Target, a polyketide cyclase from Actinomycetes: MEDYGITGARVDLEVVVDMPPERLWDLVTAVHRVSEWSPECEHTALLDGGEGTVSVGTRFEGRNRREGRVWTVNCLVTEVERPRSFAWVVLDRAGDPERPSSFWRYDLEPGDLPGQTRVRHSFVHGPGNSGLREMIVNNPEIAPIILDVRLEELRKHMTETLDAMTAAYV

Starting design, an 84-residue minibinder: EETEEERLLRVFLEMMQRFKERFIEIVENGEDPKEVFKEFREQLKRFFKKLEENEDVSEEIKKKFNAAIRDVVRFILRNTPIDD

The site combines a helical surface of the target, including Met135, Ile142, Ile145, Ile146 and Val149, with neighboring strands and loops. Charged target residues such as Glu141, Asp148, Arg150 and Glu152 lie alongside. The binder's second and third helices cover this surface, and its C-terminal loop reaches toward target Trp71 and Phe123. All complexes are modeled, and every binding outcome is a prediction drawn from them, not a measurement.

## Variant 1: position 70

With p.Arg70Leu, predicted binding is reduced relative to the starting design. Binder Arg70, in the third helix, forms salt bridges with target Asp148 and Glu152 and rests against Val149. The mutant cannot be placed reliably, but losing a positive charge beside these acids is a plausible cause.

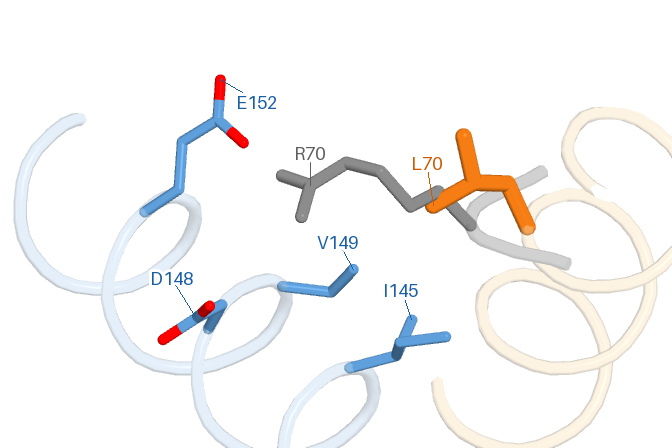
The p.Arg70Leu mutation near target Asp148, Val149 and Glu152, with the old side chain gray, the new one orange and target residues blue. Each close-up shows one of several predicted models, with close polar atoms joined by dashes; the text goes by what most predictions agree on, which may be fewer bonds.

## Variant 2: position 73

The p.Val73Leu variant is a poorer predicted binder. Binder Val73, also in the third helix, contacts target Ile146 and Val149. Leucine keeps both and adds Ile145, so the extra bulk may fit poorly despite its longer reach.

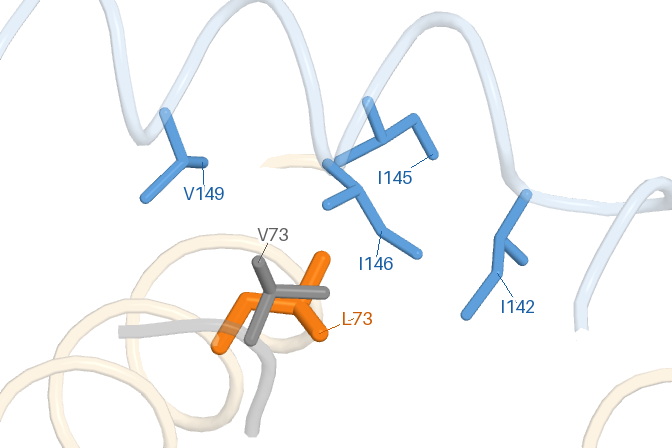
The p.Val73Leu mutation with target Ile145, Ile146 and Val149.

## Variant 3: position 66

After p.Asn66Asp, predicted binding is essentially unchanged, and the starting design remains the running best. Both side chains only graze target Ile145 from the third helix. Elsewhere, binder Arg41 gains a salt bridge to target Glu141 while binder Arg70 loses its bridge to Glu152, shifts that may offset each other.

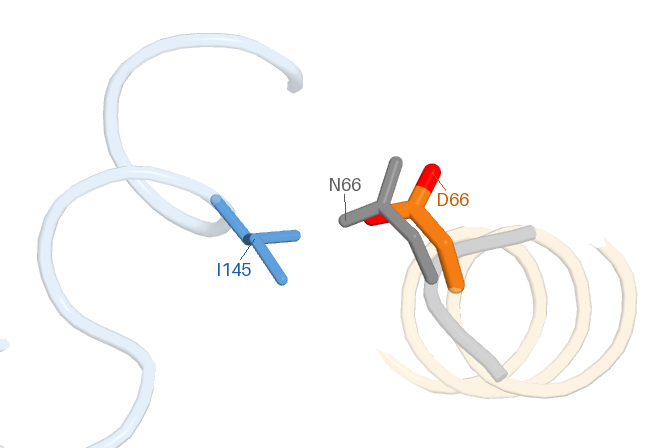
The p.Asn66Asp mutation beside target Ile145.

## Variant 4: position 37

Predicted affinity increases with p.Phe37Tyr, which becomes the running best. Binder Phe37, in the second helix, has no persistent target contact, whereas tyrosine lies against target Met135 and Asn138. Its hydroxyl-bearing ring probably suits this partly polar edge. Binder Phe40 also reaches target Ile142, and binder Arg41 pairs with Glu141, though it loses a hydrogen bond to the Asn138 backbone.

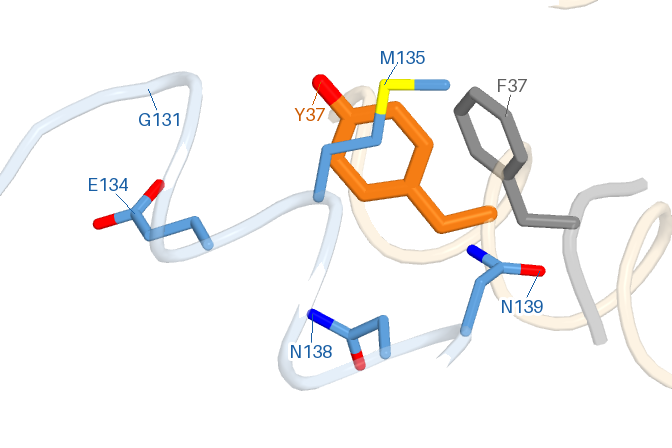
The p.Phe37Tyr mutation with target Glu134, Met135, Asn138 and Asn139.

## Variant 5: position 82

Added to the Tyr37 design, p.Ile82Leu gives a predicted loss. This C-terminal loop position keeps its contact with target Arg150 but trades a backbone hydrogen bond to Trp71 for backbone bonds to Gly131 and Leu132. Binder Asp84 also loses its hydrogen bond to target Ser102, suggesting that the loop shifts unfavorably.

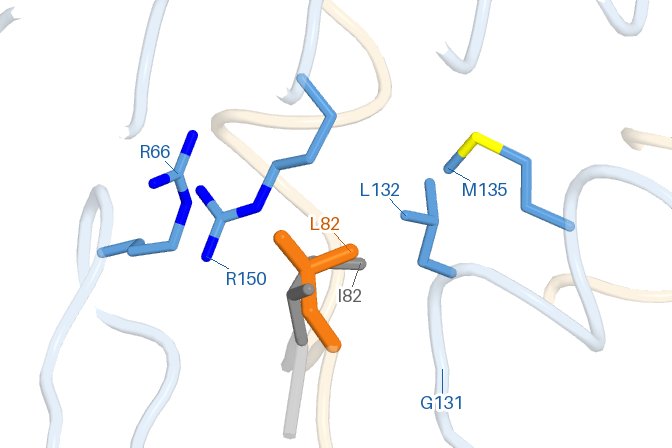
The p.Ile82Leu mutation with target Gly131, Leu132 and Arg150.

## Variant 6: position 80

The p.Thr80Val mutation improves predicted binding and joins Tyr37 in the running best. Binder Thr80 only brushes target Arg66, and valine has no lasting contact, so direct interactions do not explain the gain. Swapping a hydroxyl for a methyl group may alter how the loop settles.

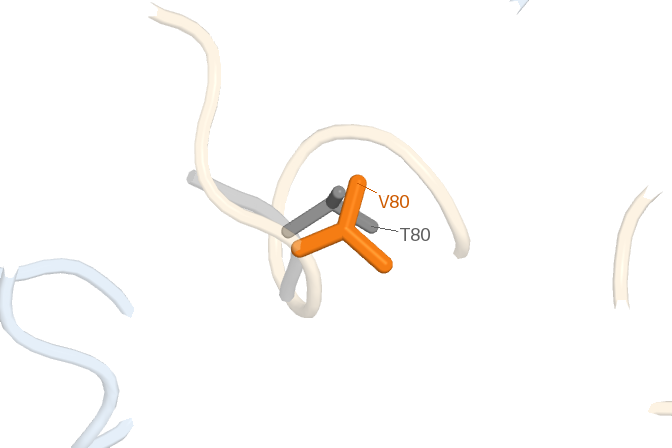
The p.Thr80Val mutation, with no target residue close enough to be drawn.

## Variant 7: position 34

Predicted affinity decreases with p.Lys34Glu. Either residue sits in the second helix at the fringe of target Asn138. The charge reversal may act through its neighbors: binder Tyr37 loses target Met135, and binder Arg41 loses Asn139 and its salt bridge to Glu141.

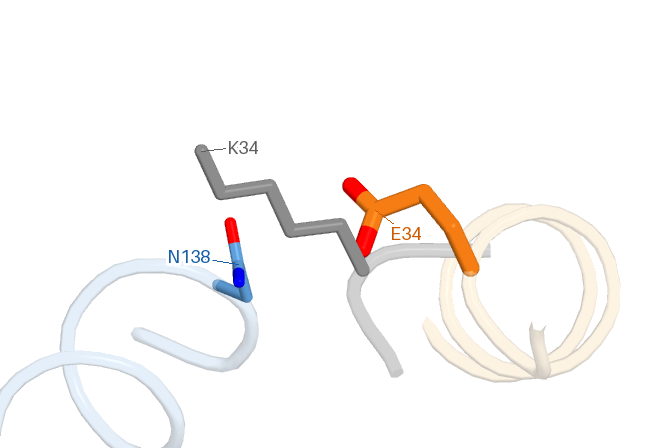
The p.Lys34Glu mutation beside target Asn138.

## Variant 8: position 81

With p.Pro81Ile, the design is a poorer predicted binder. Both residues lie against target Trp71, while binder Val73 loses contact with target Met135. Proline restricts the backbone and may hold the loop in a useful shape that isoleucine does not.

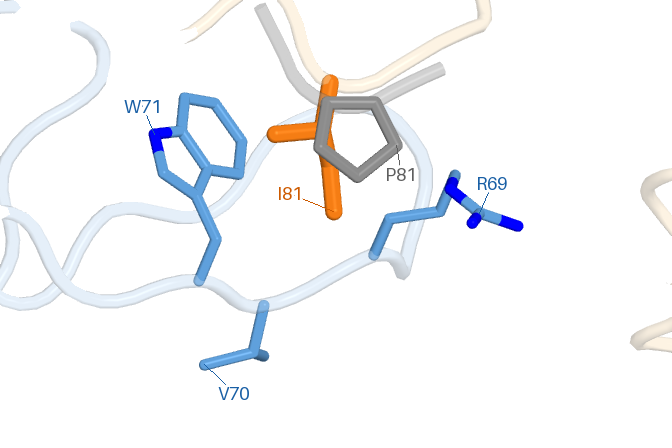
The p.Pro81Ile mutation with target Arg69, Val70 and Trp71.

## Variant 9: position 82

Introduced with Val80 now present, p.Ile82Leu improves predicted binding and is carried forward. Binder Ile82 contacts target Leu132 and Arg150, whereas leucine lies against Gly131 and Arg150 and forms a backbone hydrogen bond with Gly131. Binder Tyr37 gains a backbone hydrogen bond to target Asn139, and binder Arg78 a salt bridge to Glu153. Only position 80 distinguishes this sequence from variant 5, suggesting that leucine's value depends on the surrounding loop.

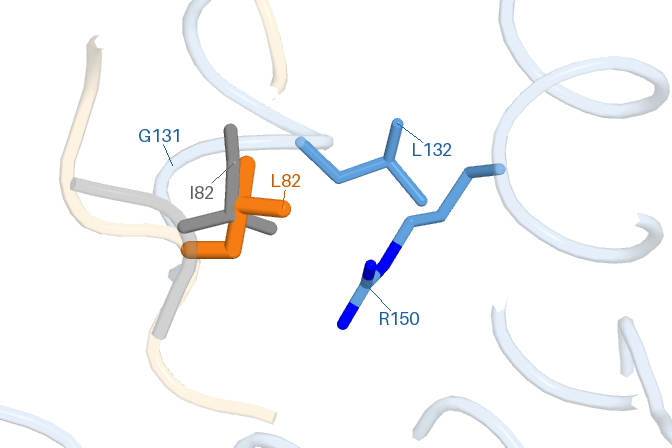
The p.Ile82Leu mutation with target Gly131, Leu132 and Arg150.

## Variant 10: position 77

A large predicted loss follows p.Leu77Lys. Binder Leu77, late in the third helix, sits against target Met135, Val149 and Arg150. No dependable arrangement emerges for the mutant, but a positive charge is probably costly among nonpolar groups and next to an arginine.

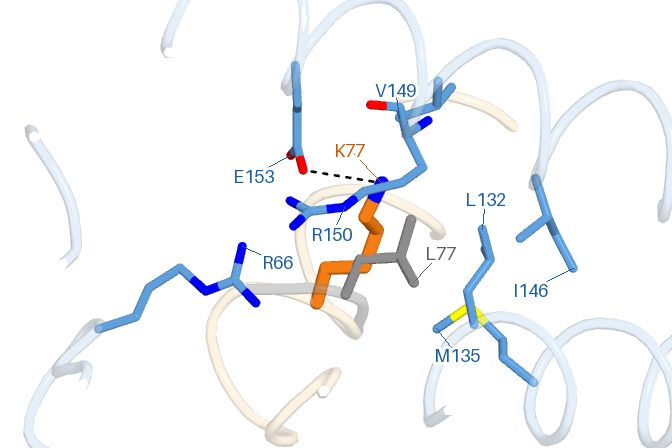
The p.Leu77Lys mutation with target Met135, Val149 and Arg150.

## Variant 11: position 77

With p.Leu77Tyr, predicted binding is sharply reduced. Tyrosine keeps leucine's partners, reaches target Leu132, and hydrogen bonds with Arg66 and the Ile146 backbone. However, binder Tyr37 loses target Glu134, Met135 and Asn139, suggesting that making room for the ring disturbs the neighboring interface.

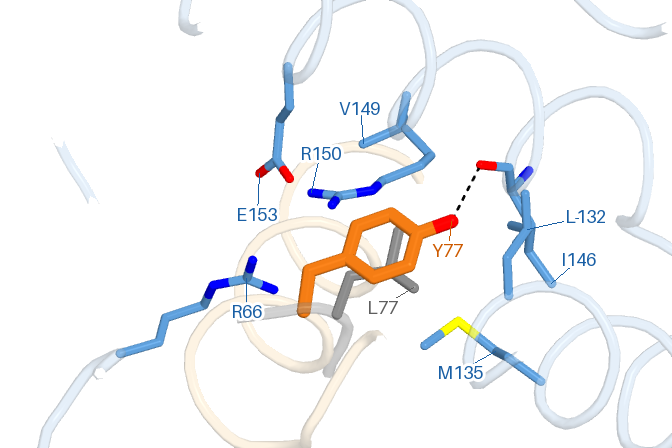
The p.Leu77Tyr mutation with target Arg66, Leu132, Met135 and Ile146.

## Variant 12: position 77

The p.Leu77Ile variant has lower predicted affinity. Isoleucine meets the same target residues, Met135, Val149 and Arg150, but binder Val73 loses Met135 and binder Arg78 its salt bridge to Glu153. Although other contacts form, branching closer to the backbone seems to fit less well here.

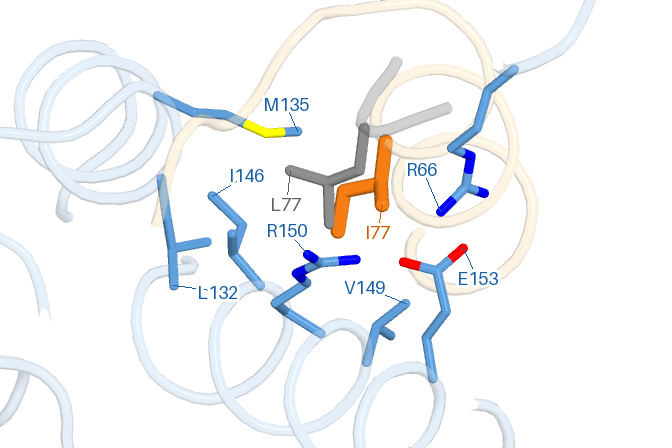
The p.Leu77Ile mutation with target Met135, Val149, Arg150 and Glu153.

## Variant 13: position 24

Predicted binding stays about level with p.Ile24Leu, which is not retained. Both residues make only marginal contact with target Arg69 from the first helix, consistent with a peripheral position.

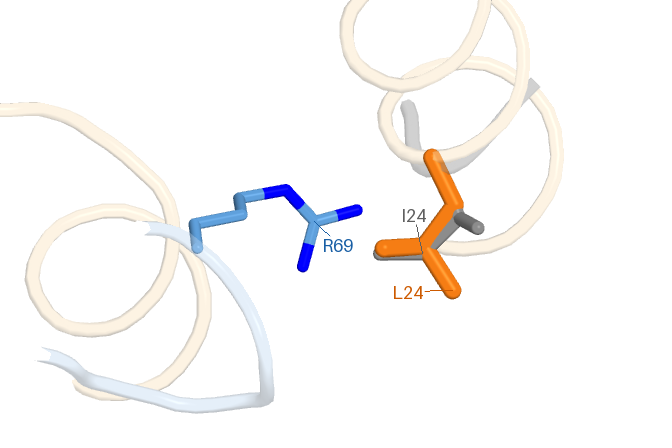
The p.Ile24Leu mutation beside target Arg69.

## Variant 14: position 41

The p.Arg41Ser mutation reduces predicted binding. From the second helix, binder Arg41 lies along target Asn139 and Pro140, hydrogen bonds through the backbone to Asn139, and forms a salt bridge with Glu141. Serine touches Asn139 and hydrogen bonds to Glu141, which apparently cannot replace arginine's length and charge.

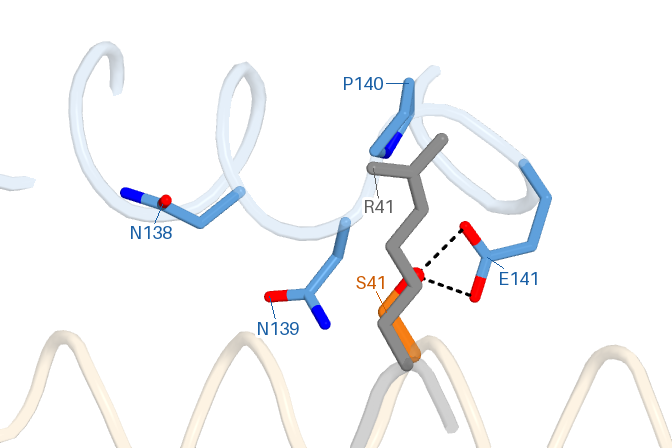
The p.Arg41Ser mutation with target Asn139, Pro140 and Glu141.

## Variant 15: position 82

For p.Leu82Met, the result is a predicted loss. Methionine adds target Leu132 to the Gly131 and Arg150 contacts but lacks the backbone hydrogen bond to Gly131. Binder Tyr37 and Arg41 also lose their hydrogen bonds to target Asn139, so the more flexible side chain may seat the binder differently.

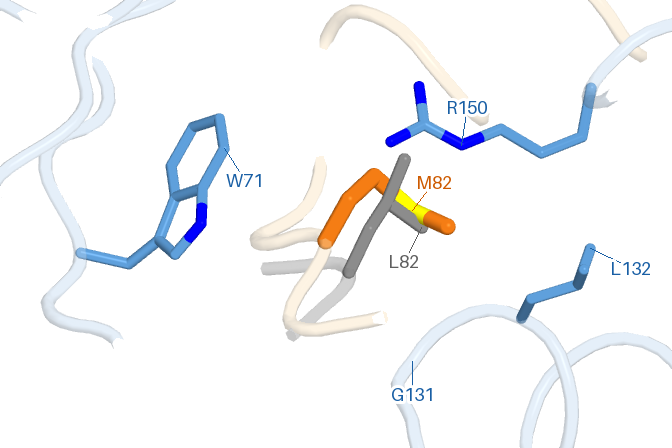
The p.Leu82Met mutation with target Gly131, Leu132 and Arg150.

## Variant 16: position 77

Predicted affinity decreases steeply with p.Leu77Trp. Tryptophan gains target Gly131, Leu132 and a backbone hydrogen bond to Arg66, but gives up Val149. Binder Tyr37 loses target Glu134 and Asn139, and binder Asp84 loses Phe123. Like tyrosine, the side chain is probably too large for this space.

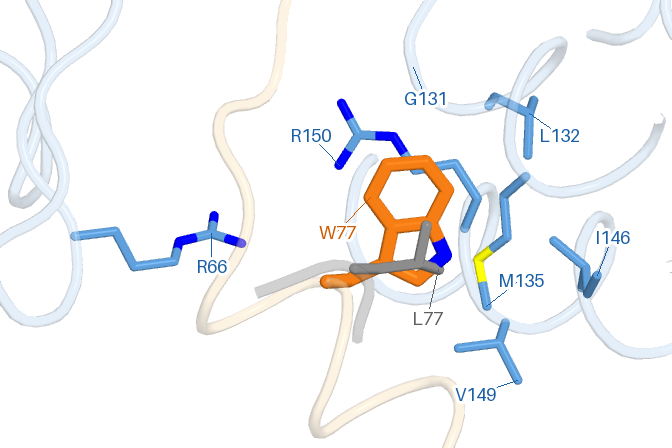
The p.Leu77Trp mutation with target Gly131, Leu132, Met135 and Val149.

## Final design

The best design is variant 9, p.Phe37Tyr + p.Thr80Val + p.Ile82Leu. It is a far better predicted binder than the starting design, with a confidently modeled interface.

Final sequence: EETEEERLLRVFLEMMQRFKERFIEIVENGEDPKEVYKEFREQLKRFFKKLEENEDVSEEIKKKFNAAIRDVVRFILRNVPLDD

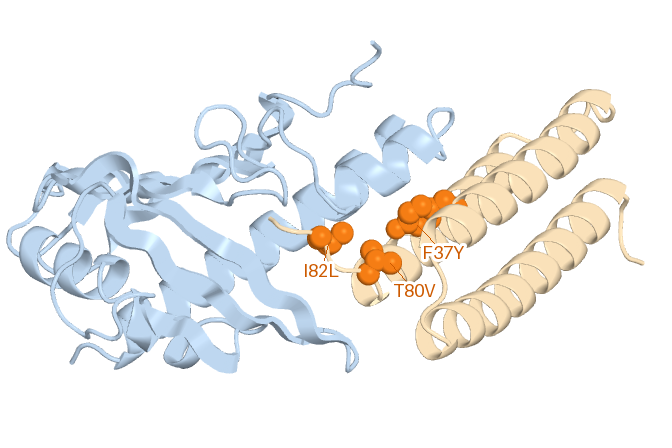
The final complex, with the target pale blue, the binder pale orange and side chains that differ from the start as orange spheres.

The predictions favor a closely fitted aliphatic center, with binder Val73 and Leu77 against the target surface around Met135 and Val149. Around it, they favor tyrosine at binder position 37 beside target Met135 and Asn138, and arginines at 41 and 70 facing target Glu141 and the Asp148/Glu152 pair. In the binder's C-terminal loop, they favor Val80 and Pro81, with leucine at 82 preferred only once Val80 is present.

The predictions argue most strongly against lysine or a large aromatic at binder position 77, and also against isoleucine there, leucine at 73, methionine at 82, glutamate at 34 and uncharged replacements for Arg41 or Arg70. At the center of this site, matching the shape appears to matter more than touching additional residues.